# Editing a minibinder against a cyanobacterial nucleotidyltransferase domain

The target is a polymerase beta nucleotidyltransferase domain-containing protein from Cyanophyceae.

Target sequence: MQDKILTIAELRELSLQLLKKIPYLKMLVLFGSRATGNTNANSDWDFAVLCDEEKYNLYVQDHPLALFAIPGILGEIFKINSDNIDIIELNHCSELIAHFVARDGKVLYENQADEFEKFK

Starting minibinder: MEALALELIEKADPETARLLRMALKRYRGLKPRRASEEYGATYDYVREQFRKALAPLAEKYIYNQ

Predicted starting complex, target first:
Amino acid sequence: MQDKILTIAELRELSLQLLKKIPYLKMLVLFGSRATGNTNANSDWDFAVLCDEEKYNLYVQDHPLALFAIPGILGEIFKINSDNIDIIELNHCSELIAHFVARDGKVLYENQADEFEKFK
Amino acid sequence: MEALALELIEKADPETARLLRMALKRYRGLKPRRASEEYGATYDYVREQFRKALAPLAEKYIYNQ
Repeated sequence: MQDKILTIAELRELSLQLLKKIPYLKMLVLFGSRATGNTNANSDWDFAVLCDEEKYNLYVQDHPLALFAIPGILGEIFKINSDNIDIIELNHCSELIAHFVARDGKVLYENQADEFEKFK
Repeated sequence: MEALALELIEKADPETARLLRMALKRYRGLKPRRASEEYGATYDYVREQFRKALAPLAEKYIYNQ
């Protein structure tokens, strides 16, 4: 039905749980309409993830569907409908999409304090 | 590839089947995007990851009971 409306600050606080569930995650960024504020309760959630490729490649050996579990993990943590979540993987996206993420994105999680600044 | 995923959904444990349904939904959703280079690299990566996941799952649930 309707997703819960959360502030960026609330999303950042909830994102602290992510490393336990996605141990290869380096960065999570909200972009698109929810980051720019042009949204309603039914708008999609556009998230971009940056993964540690070496950790992911080891993790996926035991969890072959790891990439496809991310929408469910985010939906559970943020209390939003995972069917409305779209995930972009930043190591494997076009330069144009990376530009939109850098331009409009609001960082929710970084494993190192300057990860998003270096991405830009 | 969809046929294999559907067979795995029938044979796998409930949690794996749930993840396969989510993966198949995402795989199918990539097809109706505009034929746009903005999303082309993302499509290729997601397709490859889905394809790579099917082989070990088929080994476990179809070939090696």

All structures and binding outcomes here are computed predictions, and none comes from an experiment.

## The target's P64 and F68

The first mutant carries P56V, in the binder's third helix, and this edit is predicted to boost binding greatly. Both proline and valine rest against the target's P64, and the only contact lost is between binder R26 and target I87, so the contacts do not explain the gain. Proline cannot donate a backbone hydrogen bond, and valine may make a more regular helix while keeping a compact nonpolar surface against P64. This mutant becomes the template, the best design so far and the base for further edits.

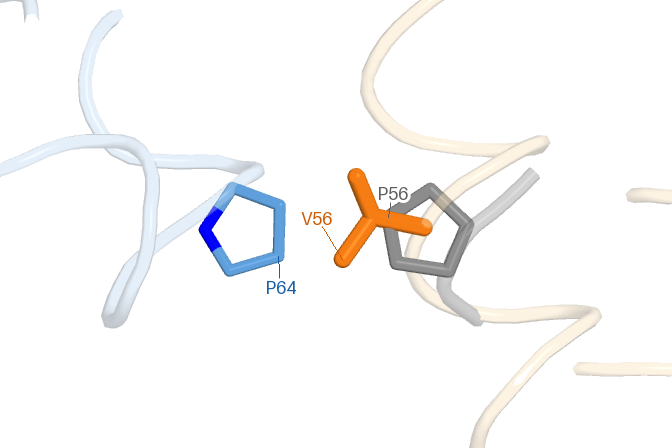
P56V beside target P64, with the old side chain in gray, the new one in orange and the target in blue. Dashes in these pictures mark polar contacts in a single prediction; the discussion ignores those that don't recur across predictions.

A23N, in the second helix, is expected to reduce affinity sharply. Asparagine touches the target's F68 as alanine does, but it sets a polar amide against the aromatic ring. Binder Y27 and F50 gain contacts with target F68 and L65, respectively, while binder R26, A41 and Y45 lose theirs with target F68, C93 and L67. This widespread shift suggests that the larger, polar residue disturbs how the binder sits. The template keeps A23.

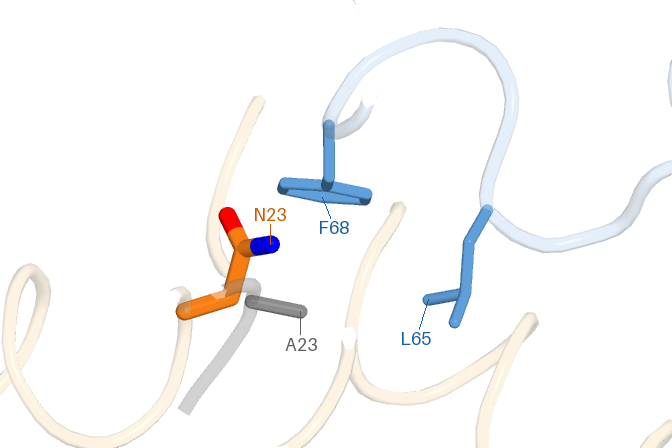
A23N with target L65 and F68.

## The C93 loop and the binder's first helix

With A41P, in the third helix, the design is more likely to bind, by the model. Alanine touches only C93 of the target, whereas proline reaches S94 as well. Its ring may fit this loop more fully and stiffen the local backbone. Proline is usually best tolerated near the start of a helix, which could explain why it suits position 41 better than position 56. The template now carries both P56V and A41P.

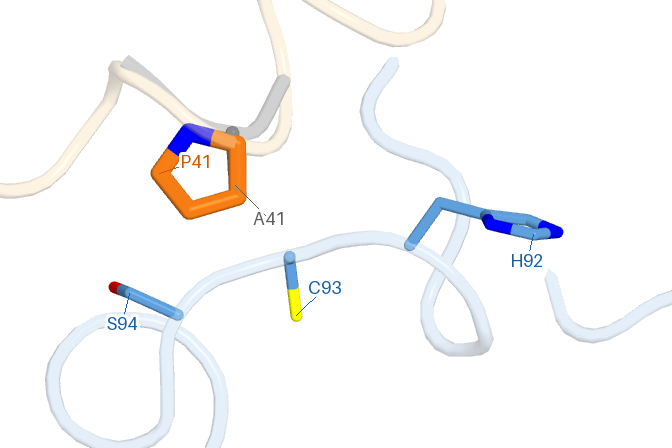
A41P with target H92, C93 and S94.

The first-helix edit L6F is predicted to diminish binding. Neither leucine nor phenylalanine makes a lasting contact with the target, so the interface offers no explanation. The larger ring may interfere with the binder's own packing. L6 stays.

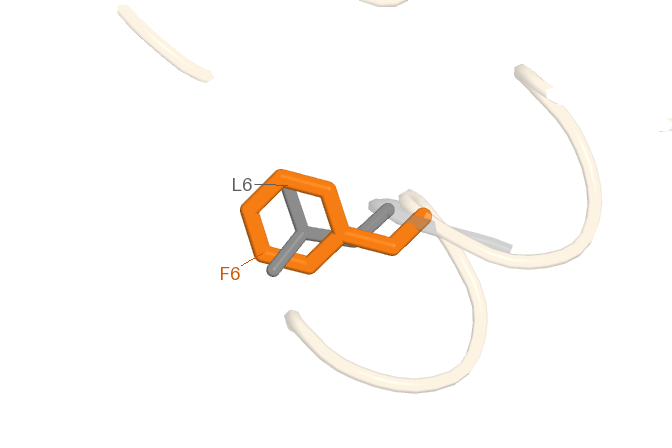
L6F, with no target residue near enough to be drawn.

## The P64 and C93 contacts revisited

V56Y makes the mutant much less likely to bind, by the model. The binder's new tyrosine still lies against target P64, so the contact itself survives. Taken with the proline and valine results, this suggests a preference for a modest nonpolar side chain with an ordinary backbone NH, and little use for a large ring. The template retains valine.

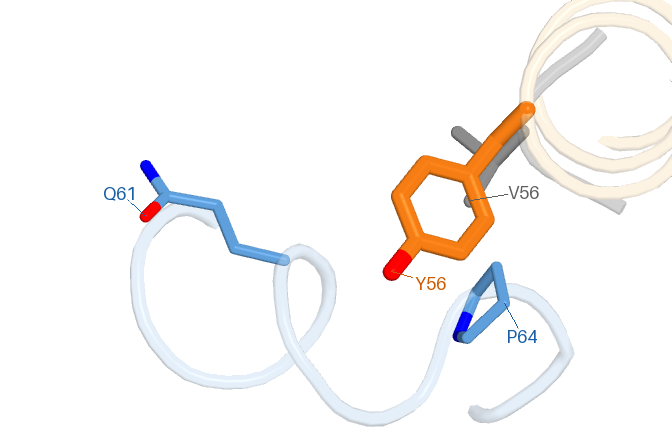
V56Y with target Q61 and P64.

A steep fall in affinity is expected for P41E. The template's proline sits against target C93 and S94, but the glutamate mutant cannot be placed on the target with confidence, so its contacts are unknown. Alanine and proline are both compact and uncharged, and a longer, negative side chain may be hard to house near the target's acidic E89. P41 is kept.

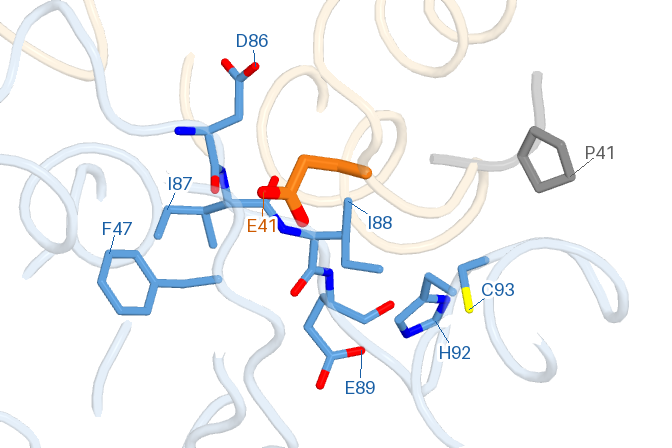
P41E, with the mutant overlaid on the template's pose, near target residues including D86, E89, H92 and C93.

## The surface from Y56 to H92

In the second helix, L20R is predicted to diminish binding severely. Arginine still touches target L65, but puts a charged group where leucine offers only hydrocarbon. Binder R26 moves from target F68 to P71, and binder R33 forms salt bridges with target D44 and D86. The new ion pairs apparently fail to offset a poorer match at the hydrophobic patch, and L20 remains.

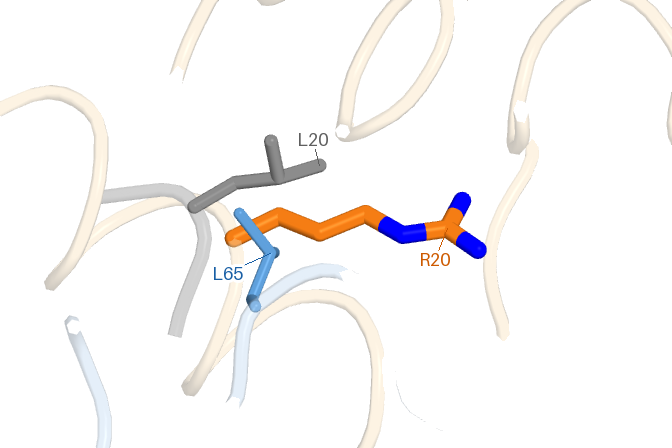
L20R beside target L65.

Q49R, in the third helix, is expected to reduce affinity. Like glutamine, arginine hydrogen-bonds to the target's Y56 and lies against Y56, L67 and F68. The unchanged contacts do not account for the loss, although extra length and charge may be unwelcome among these largely nonpolar side chains. Glutamine stays in the template.

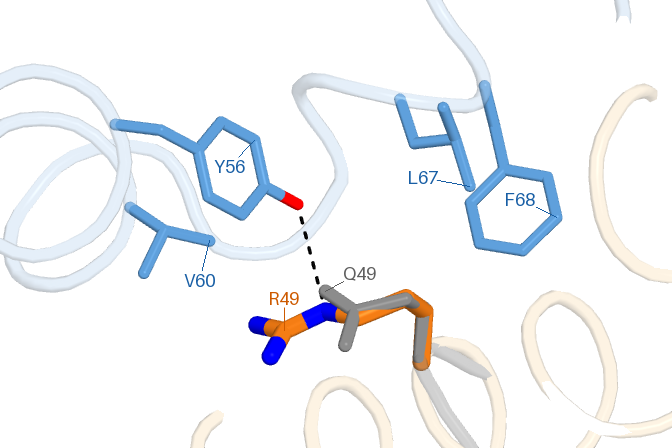
Q49R with target Y56, V60, L67 and F68.

One helical turn earlier, V46A leaves the design less likely to bind, by the model. Valine sits firmly against target F68, while alanine only grazes L67 and F68. Removing the branched side chain probably leaves this hydrophobic spot underfilled. The edit is dropped.

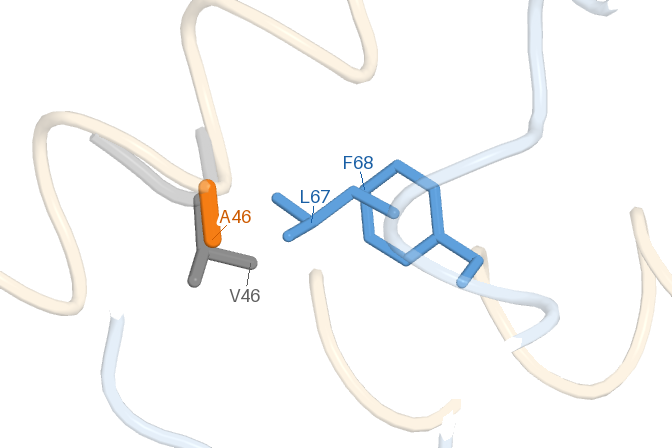
V46A with target L67 and F68.

At the neighboring position, Y45L is predicted to diminish binding greatly. Leucine meets the same target residues as tyrosine: L67, E89 and H92. Binder T42 gains hydrogen bonds to the backbone of target E89 and H92, and binder P41 trades target S94 for H92. Tyrosine's flat ring and hydroxyl may suit this partly polar site in a way that leucine cannot, even with new bonds nearby. Y45 is retained.

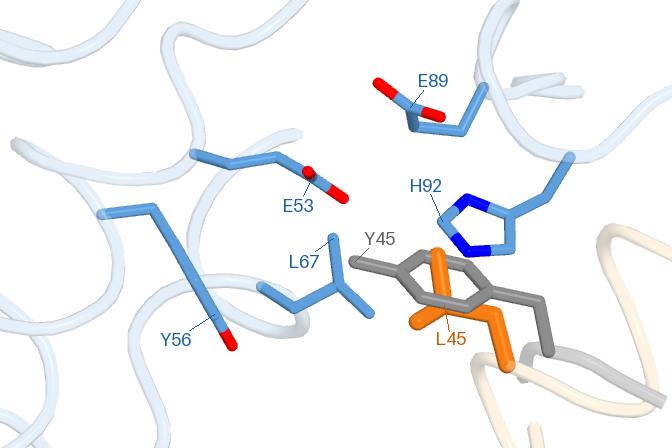
Y45L with target E53, Y56, L67, E89 and H92.

V46Y is also expected to reduce affinity. Tyrosine keeps valine's contact with target F68, adds L67 and hydrogen-bonds to the backbone of I87, so the contacts alone would suggest a gain. Since both a smaller and a larger residue fare worse, the site seems to favor something close to valine's size. The template keeps V46.

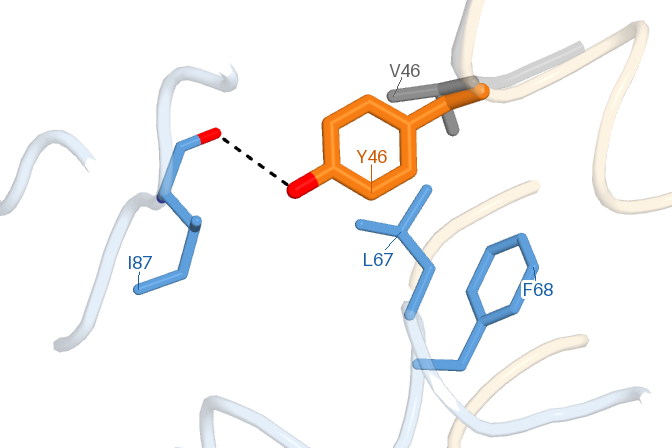
V46Y with target L67, F68 and I87.

The Q49M mutant is less likely to bind, by the model. Methionine preserves the contacts with target L67 and F68 but loses both the hydrogen bond and the packing with target Y56. Arginine keeps that bond and also falls short, so the bond alone is not enough. Glutamine may succeed by supplying it from a neutral side chain of suitable length, and it stays.

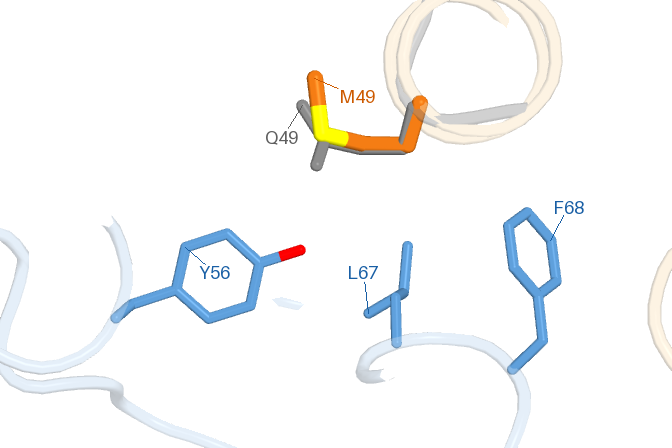
Q49M with target Y56, L67 and F68.

For Y45W, the expected result is a large reduction in affinity. Tryptophan retains tyrosine's contacts with target L67, E89 and H92, reaches target Y56 and hydrogen-bonds to H92. Binder R26 gains a salt bridge with target D86, and binder T42 bonds to the H92 backbone, but binder Q49 no longer rests against target Y56. The larger ring may crowd that glutamine. With leucine also faring badly, the preference appears to be for tyrosine's particular shape, and the template is unchanged.

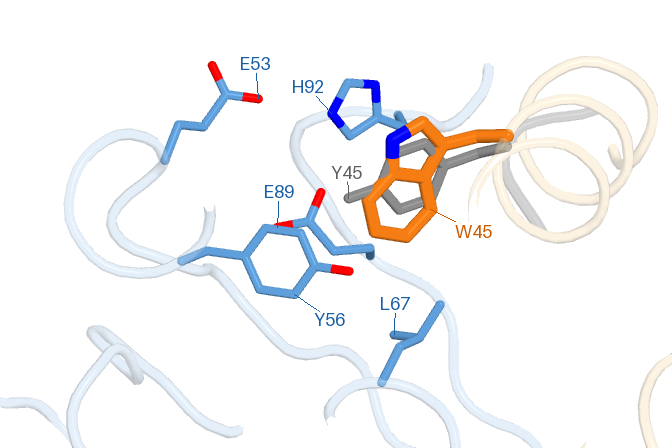
Y45W with target E53, Y56, L67, E89 and H92.

## The stretch from D83 to I97

K25G, in the second helix, is predicted to diminish binding. Lysine forms a salt bridge with target D83, whereas glycine makes no persistent contact. Glycine also tends to destabilize helices, so the loss could reflect the missing ion pair, a looser helix or both. K25 is kept.

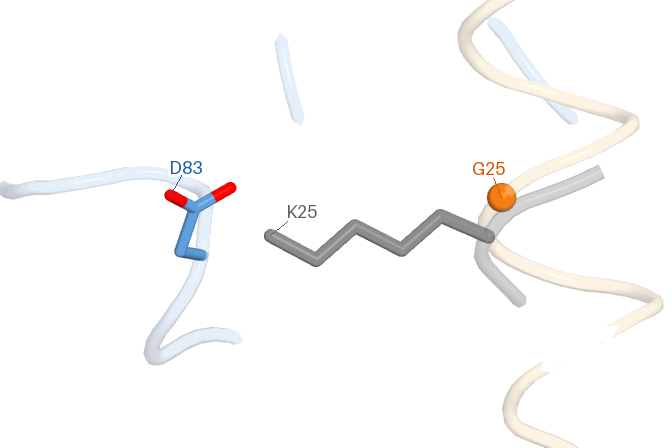
K25G beside target D83.

By the model, the third-helix edit T42L makes binding far less likely. Threonine sits against I88 in a target strand, while leucine only brushes I87, I88, E89 and H92. The longer side chain probably fits this close approach poorly, exchanging a settled contact for glancing ones. Threonine remains.

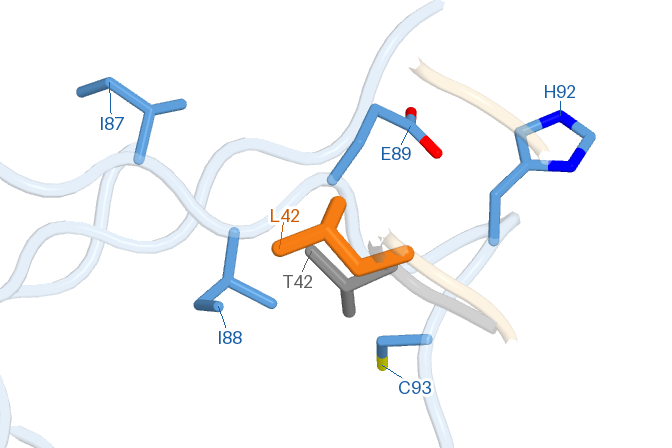
T42L with target I87, I88, E89, H92 and C93.

Y39H, early in the same helix, is expected to reduce affinity. Both rings touch target I97, so the contacts give no clear cause. Histidine is smaller and more polar, and may cover the isoleucine less effectively. The template keeps Y39.

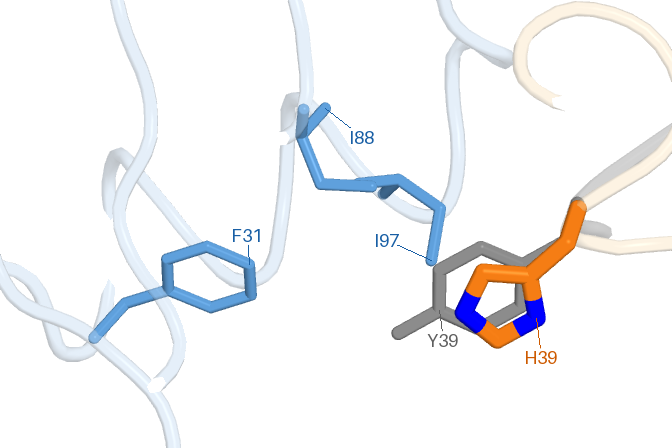
Y39H with target F31, I88 and I97.

## The complete interface

The best design carries P56V and A41P. It has a confidently modelled interface and is predicted to bind far better than the starting minibinder.

Final sequence: MEALALELIEKADPETARLLRMALKRYRGLKPRRASEEYGPTYDYVREQFRKALAVLAEKYIYNQ

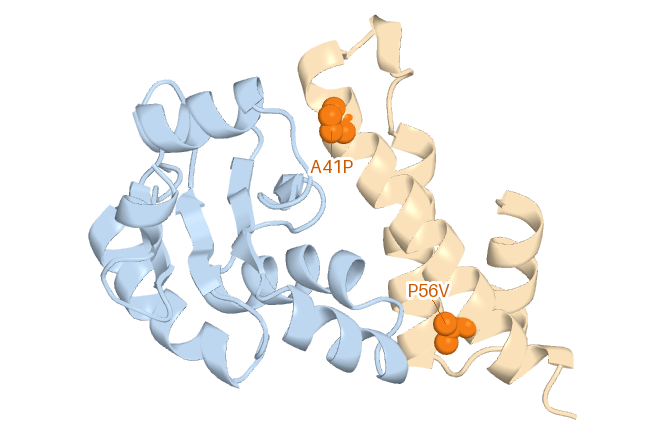
The final complex, with the target in pale blue, the binder in pale orange and the side chains changed by A41P and P56V as orange spheres.

The predictions favor a binder that covers the target's hydrophobic P64, L65, L67 and F68 with nonpolar side chains of closely matched size. On the binder, that means leucine at 20, alanine at 23 and valine at 46 and 56. Binder L19, F50, A53 and L57 also cover this patch, though no mutant tests them.

Around the patch, the predictions favor binder Y45 against target L67, E89 and H92, a neutral Q49 bonded to target Y56, and a positive K25 paired with target D83. They also favor compact residues where the third helix approaches the target, with binder P41 at C93 and S94 and binder T42 at I88, along with the aromatic Y39 over target I97.

The model disfavors polar or charged replacements at binder positions 20, 23 and 41, extra bulk at 42, 45, 46 and 56, and smaller residues at 25, 39, 45 and 46. New hydrogen bonds and salt bridges appear in several mutants predicted to bind less well, so on this target a close fit seems to matter more than added contacts.